Mutations in a nanobody designed against RsfS

The target is the bacterial ribosomal silencing factor RsfS: MYVIMTSRTLARKLAKVIVDHKGQDIVVLDFRKHSGFTDFFVICSGTSDRHVKAITDALDEELIKLKEKPIGREGYSLGHWSVLDYGNVVVHIFHALERKYYRLDQLWYDIPRISFKDITV

The starting nanobody, numbered sequentially along its chain, is: QVQLQESGGGLVMTGGSLRLSCAVSGRTSSIKTVAWFRQAPGKEREFVSGMILMLGPRYSADSVKDRFTISRDKTKNTVYLQMNSLKPEDTAVYYCAAARGYLVDSIYDESKYDYWGQGTQVTVSS

The two are predicted to dock like this:
């Protein structure tokens, strides 16, 4: 049986993987009311370059099981800012210092967040 | 199809300022990264400044990082390069470039950019 996953469901599943791998400051931003770019950003921080890479690896492994592949990826090798682009969902895994340095919270202040606490139990 | 149109170039005295504009039109939702490159006579084209759209990080070459600022007007689909404290060595044709990818580690690599403007001349005189 084949089930087409919504972008919201995918974003929440990826947030769960990030929780399970100790990603920090996890936020799911809802861009569906902003024209043309994507539906969701899933954003988290890792505590080191190795941790950023480990979270990225875990997301890749989970998406292989779901038969999903990113359509673009960048930043893995340095582990400062890893991006996995799945089209309607984009995952950003930052080294915590890069996230703080760029002051990204100020840029996203007005973007609605969605809840994923029911899947983090 | 994406089109890029630069404007704002011209002649300016050393120590002066200019603001370049890059108007982005067409399928603008496909664009994730915008950058400025420049090419001086007899030199290779080099990265000046760039940004990942929708995200805050901005990147600049070391030679300009204290003097040039990249910014964006989302409502006009326009990216700007504010150039302050201009020097004769800033004289070049300035190109706007855009990419469909989030060029986090490769923003400096001109080969990663899918679309290019025609260029605008900046001349800094003594």
């Amino acid at each position: 049986m084949y089930v087409i996953m919504t972008s919201r469901t995918l974003a929440r599943k990826l947030a769960k993987v990030i929780v399970d791998h100790k990603g920090q400051d996890i936020v799911v931003l809802d861009f569906r009311k902003h024209s043309g770019f994507t539906d969701f950003f899933v954003i988290c921080s890792g505590t080191s370059d190795r941790h950023v890479k480990a979270i990225t690896d875990a997301l890749d492994e989970e998406l292989i099981k779901l038969k999903e592949k990113p359509i673009g990826r960048e930043g893995y090798s340095l582990g400062h800012w890893s991006v996995l682009d799945y089209g309607n969902v984009v995952v950003h895994i930052f080294h915590a210092l890069e996230r703080k340095y760029y002051r990204l919270d100020q840029l996203w202040y007005d973007i609605p967040r969605i809840s994923f606490k029911d899947i983090t139990v | 199809q994406v089109q890029l149109q630069e404007s704002g170039g011209g002649l300016v005295m050393t120590g002066g300022s200019l603001r370049l504009s890059c108007a982005v039109s067409g399928r603008t939702s496909s664009i994730k990264t915008v950058a400025w490159f420049r090419q001086a006579p007899g030199k290779e084209r080099e990265f000046v400044s760039g940004m990942i759209l929708m995200l805050g990080p901005r990147y600049s070459a070391d030679s300009v990082k204290d003097r040039f600022t990249i910014s964006r007007d989302k409502t006009k689909n326009t990216v700007y390069l504010q150039m302050n404290s201009l020097k004769p060595e800033d004289t070049a044709v300035y190109y706007c470039a855009a990419a469909r990818g989030y060029l986090v580690d490769s923003i400096y690599d001109e080969s990663k950019y899918d679309y290019w403007g025609q260029g605008t001349q900046v001349t800094v005189s003594s």

All structures and outcomes here are computed predictions, not laboratory measurements.

The first mutant combines L103N and V104F in CDR3. Binder L103 only grazes target E74, while V104 rests against target E74 and W81 and hydrogen-bonds to E74 through its backbone. Predicted binding is much weaker, and no reliable binding geometry emerges. Phenylalanine may be too bulky here, although the pair does not separate the two effects.

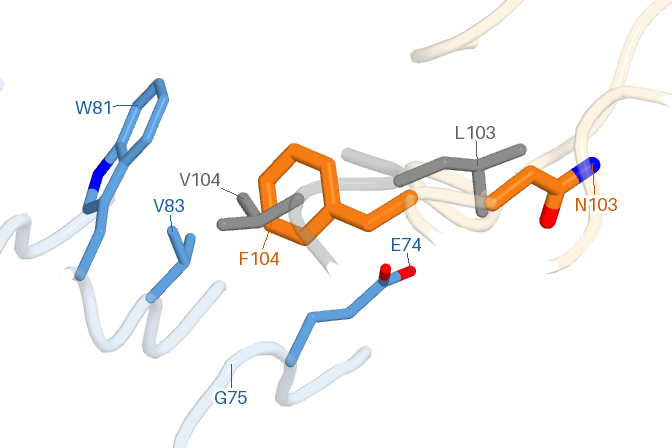
V104F and L103N near target E74 and W81, with old side chains gray, new ones orange and target residues blue. In every panel, a dashed line is a polar contact in that particular model; the text counts only contacts that most of the models share.

L55A shortens a CDR2 leucine that lies against target F41, W81 and W108. Predicted binding is essentially unchanged. Alanine keeps only the W81 contact, which suggests that the leucine's longer reach contributes little.

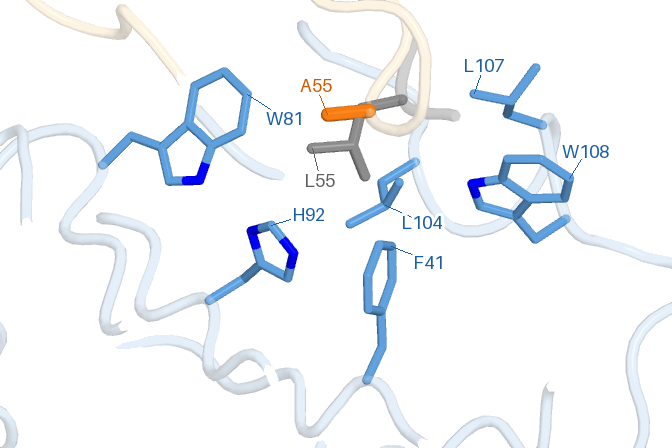
L55A beside target F41, W81 and W108.

R58N alters a CDR2 residue with no persistent target contact, and the accompanying Y102V replaces a CDR3 tyrosine lying on target V83, D85, V90 and H92. This mutant is expected to be a weaker binder. Its placement is uncertain, but valine is plausibly too small to cover the strand surface beneath the ring.

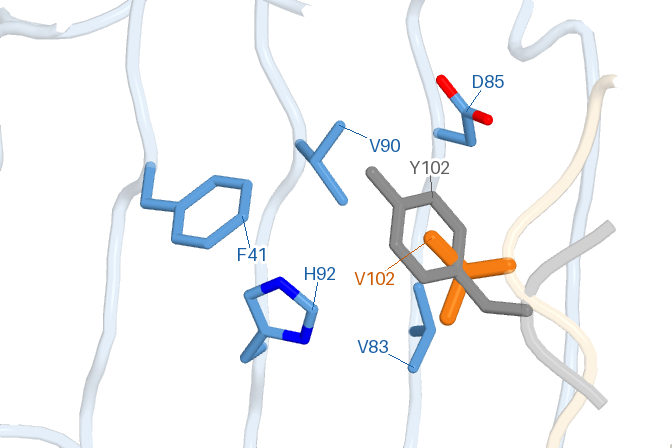
Y102V with target V83, D85, V90 and H92.

L55M revisits the leucine beside the target's aromatic residues, together with D105H. Binder D105 touches target L78 and makes a backbone hydrogen bond to target E74, despite their like charges. The mutant is predicted to bind about as tightly as the starting design. Methionine contacts target W81, H92 and L104, and histidine contacts G75 and L78. The charge repulsion disappears, but so do hydrogen bonds to E74, perhaps cancelling any benefit.

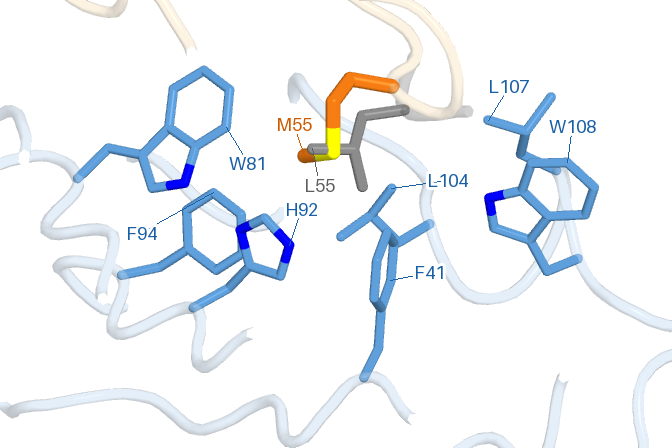
L55M among target W81, H92 and L104.

G56L adds a side chain where CDR2 just brushes the helical target residues L104 and L107. The score hardly moves. Leucine reaches target R103 and L107, while binder Y102 loses contact with target H92, a possible offset.

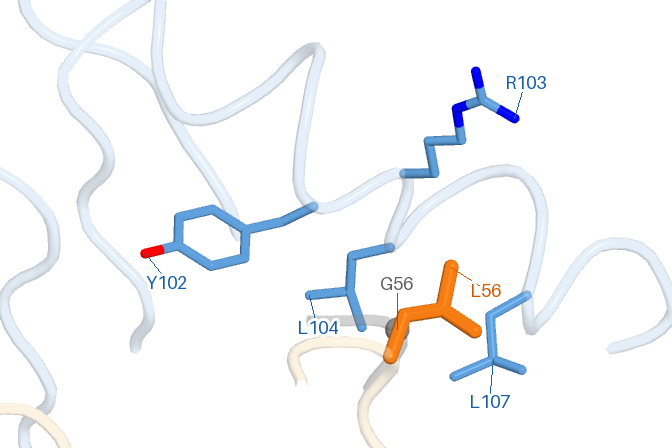
G56L facing target R103, L104 and L107.

L103N is next made alone, at the edge of target E74. It is predicted to leave binding much as it was. Binder residues 102 and 103 gain backbone hydrogen bonds to E74, while D105 and S106 lose bonds to it. This tolerance points to V104F as the likelier cause of the first mutant's decline.

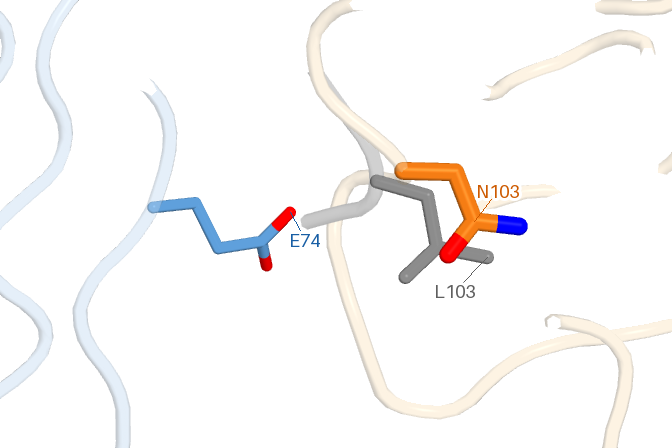
L103N next to target E74.

G56L returns with S29T, which changes a CDR1 serine in faint contact with target loop residues G36 and F37. The pair is predicted to bind more tightly and becomes the current lead. Threonine settles against both loop residues, and leucine against target L107. Since G56L alone was neutral, threonine's extra methyl group probably matters, by itself or together with the leucine.

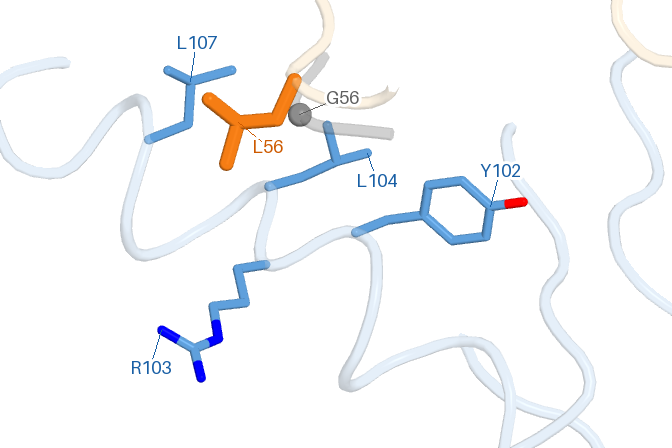
G56L alongside target L104 and L107.

Y102W enlarges the binder ring that now touches target D85 and V90. Predicted binding is weaker than for the current lead. Tryptophan spreads across target F41, V83, D85, V90 and H92 and hydrogen-bonds to D85, but binder V104 and D105 lose their backbone bonds to E74. In this setting, the larger ring may fit at the expense of the neighboring loop.

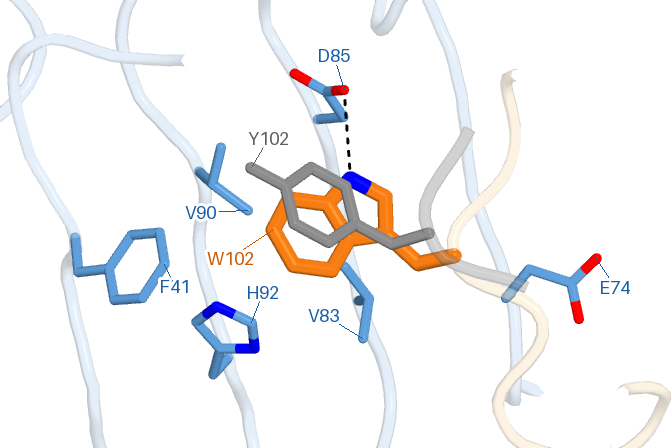
Y102W over target F41, V83, D85, V90 and H92.

V104H replaces the valine that contacts target E74, W81 and V83. The mutation is predicted to boost binding and is carried forward. Histidine preserves those contacts and adds a hydrogen bond to the W81 backbone, while binder K32 forms a salt bridge with target D85. A compact polar ring seems suited to a site offering both greasy surface and an available backbone partner.

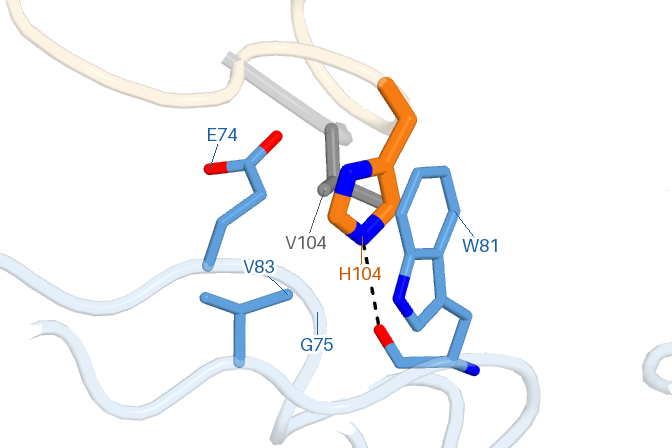
V104H beside target E74, W81 and V83.

Y102K and H104K replace both the tyrosine on target V83, V90 and H92 and the histidine bonded to target W81. The mutant is far inferior by the score and has no dependable docked position. Although acidic target residues lie nearby, flexible, charged lysines probably substitute poorly for flat rings on this partly hydrophobic surface.

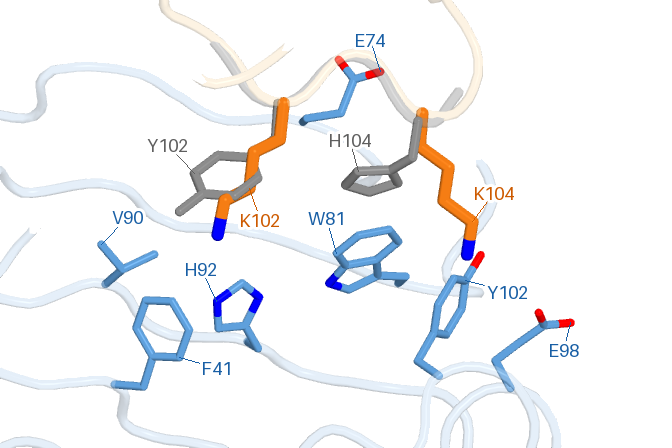
Y102K and H104K laid onto the earlier design's pose, near target E74, W81, V90 and H92.

T29D places an acid where threonine touches target G36. Predicted binding stays about level, so threonine remains. Aspartate contacts target F37 instead, suggesting that this position does not strictly need a methyl group.

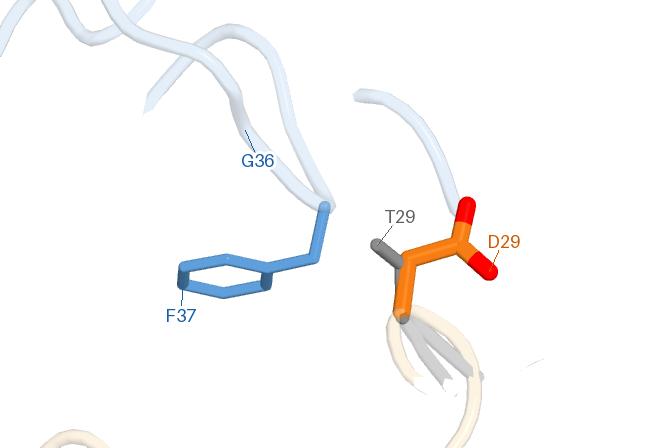
T29D by target G36 and F37.

I52N changes a CDR2 residue that skims target W81, while S106E replaces a CDR3 serine bonded to target E74 through both backbone and side chain. Together they are predicted to diminish binding sharply, leaving no convincing complex. Glutamate would exchange a hydrogen-bond donor for a charge that repels E74, though I52N may also contribute.

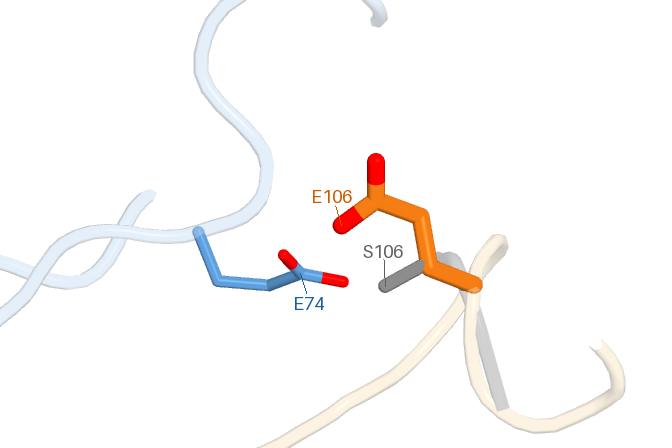
S106E laid onto the earlier design's pose, beside target E74.

H104T removes the ring lying against target E74, W81 and V83. This mutant is predicted to bind more weakly. Threonine still bonds to the W81 backbone, but loses the V83 contact and the backbone bond to E74, and binder K32 no longer pairs with target D85. The W81 bond alone therefore seems insufficient to explain histidine's advantage.

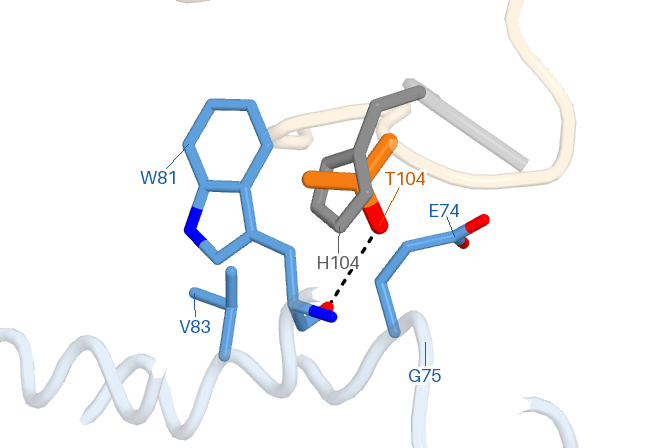
H104T with target E74, W81 and V83.

D105V and S106D alter adjacent residues that both hydrogen-bond to target E74, with D105 also touching target L78. Predicted binding is far weaker, and the nanobody cannot be placed with confidence. An acid at 106 again accompanies a large decline, consistent with repulsion by E74, although neither acidic substitution is tested alone.

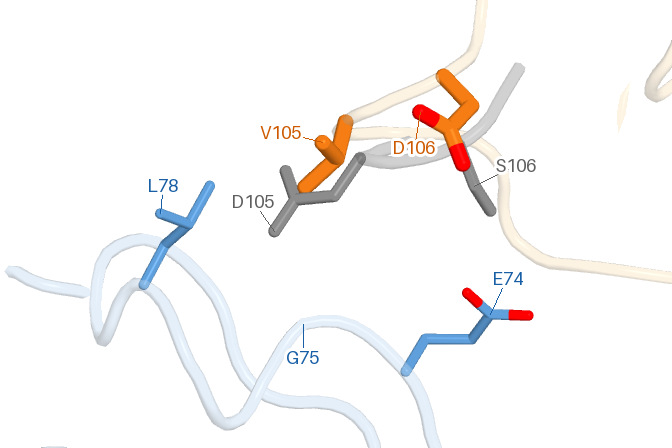
D105V and S106D near target E74, G75 and L78.

L55A is now paired with P57A in CDR2. The leucine contacts target W81 and L104, and the proline contacts the target's own Y102. The result is expected to be a much stronger binder and becomes the current lead. The alanines retain contact with target W81 and Y102, respectively, and binder Y59 gains a hydrogen bond to target Y102, although binder H104 loses its backbone bond to E74. Removing proline may let the loop settle more favorably. L55A was neutral earlier, but on a different background, so the gain belongs to the pair.

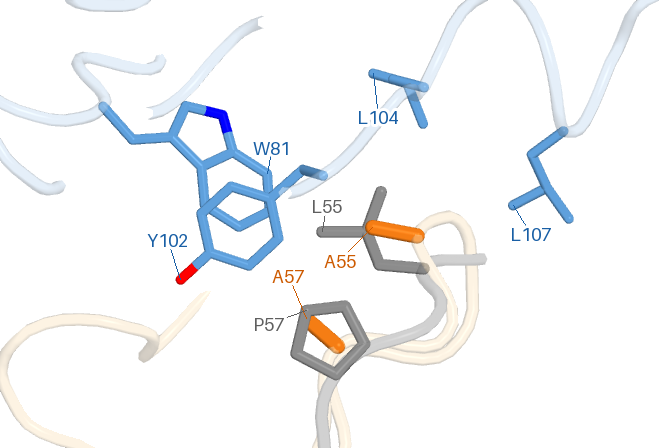
L55A and P57A facing target W81, Y102 and L104.

L56M changes the residue against target L107, and Y102W again replaces the binder tyrosine, now on target V83, V90 and H92. The mutant is superior by the score, and both mutations are kept. Methionine maintains the L107 contact, while tryptophan covers target F41, W81, V83, D85, V90 and H92 and bonds to D85. This time no hydrogen bonds to E74 are lost. The intervening mutations or L56M may help accommodate the ring that was unfavorable before.

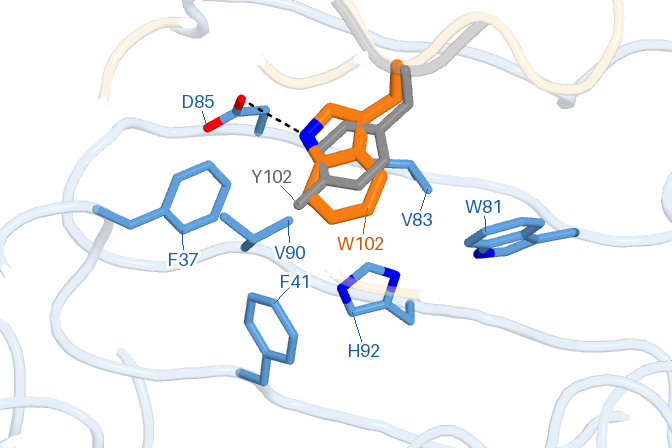
Y102W against target F41, W81, V83, D85, V90 and H92.

W102I substitutes a branched aliphatic side chain for that broadly contacting tryptophan. It is predicted to bind much more weakly. Isoleucine touches only target V83 and cannot bond to D85 through its side chain, so hydrophobicity alone appears inadequate here.

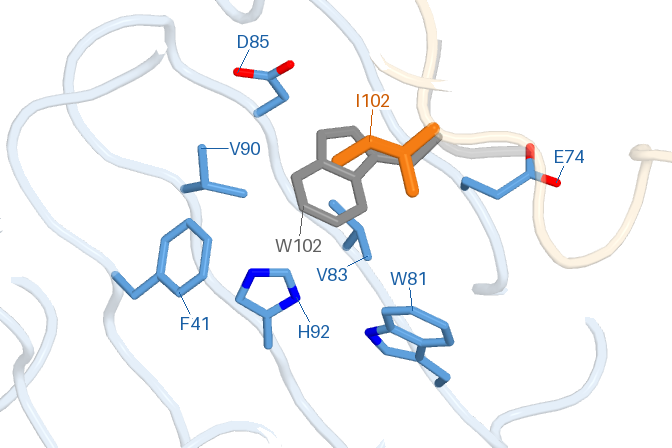
W102I with target F41, V83, D85, V90 and H92.

The best design overall carries S29T, L55A, G56M, P57A, Y102W and V104H. It has a confidently modelled interface and is predicted to bind much more tightly than the starting nanobody.

Its sequence is: QVQLQESGGGLVMTGGSLRLSCAVSGRTTSIKTVAWFRQAPGKEREFVSGMILMAMARYSADSVKDRFTISRDKTKNTVYLQMNSLKPEDTAVYYCAAARGWLHDSIYDESKYDYWGQGTQVTVSS

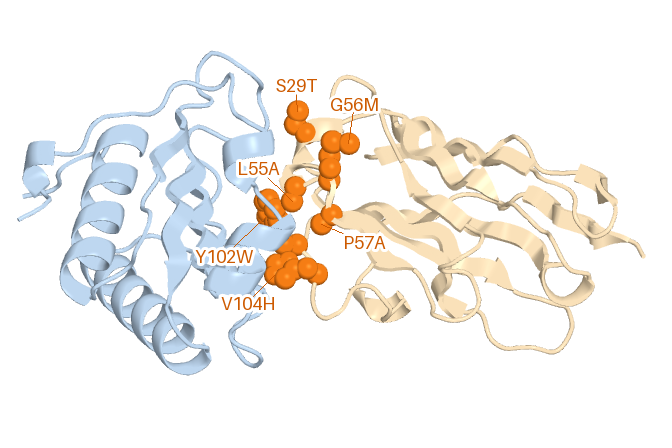
The final complex, with the target pale blue, the binder pale orange and side chains that differ from the start as orange spheres.

The predictions favor a binder that covers the RsfS strand surface with rings capable of hydrogen bonding. Binder position 102 needs a broad aromatic side chain over target V83, V90 and H92, with tryptophan favored only in the later context. Position 104 does best with histidine against target W81 and V83. Binder D105 and S106 hold target E74 through hydrogen bonds, and K32 pairs with target D85.

In CDR2, binder M54, never varied, lies among target F31, F37, F41 and W108. Around it, the predictions favor alanines together at 55 and 57, a hydrophobic residue at 56 against target L107, and Y59 bonded to target Y102. Threonine or aspartate suits position 29 beside the target's G36–F37 loop. They disfavor aliphatic residues at 102 and threonine at 104 and, on the less certain evidence of paired mutations, phenylalanine at 104, lysines at 102 and 104, and an acid at 106.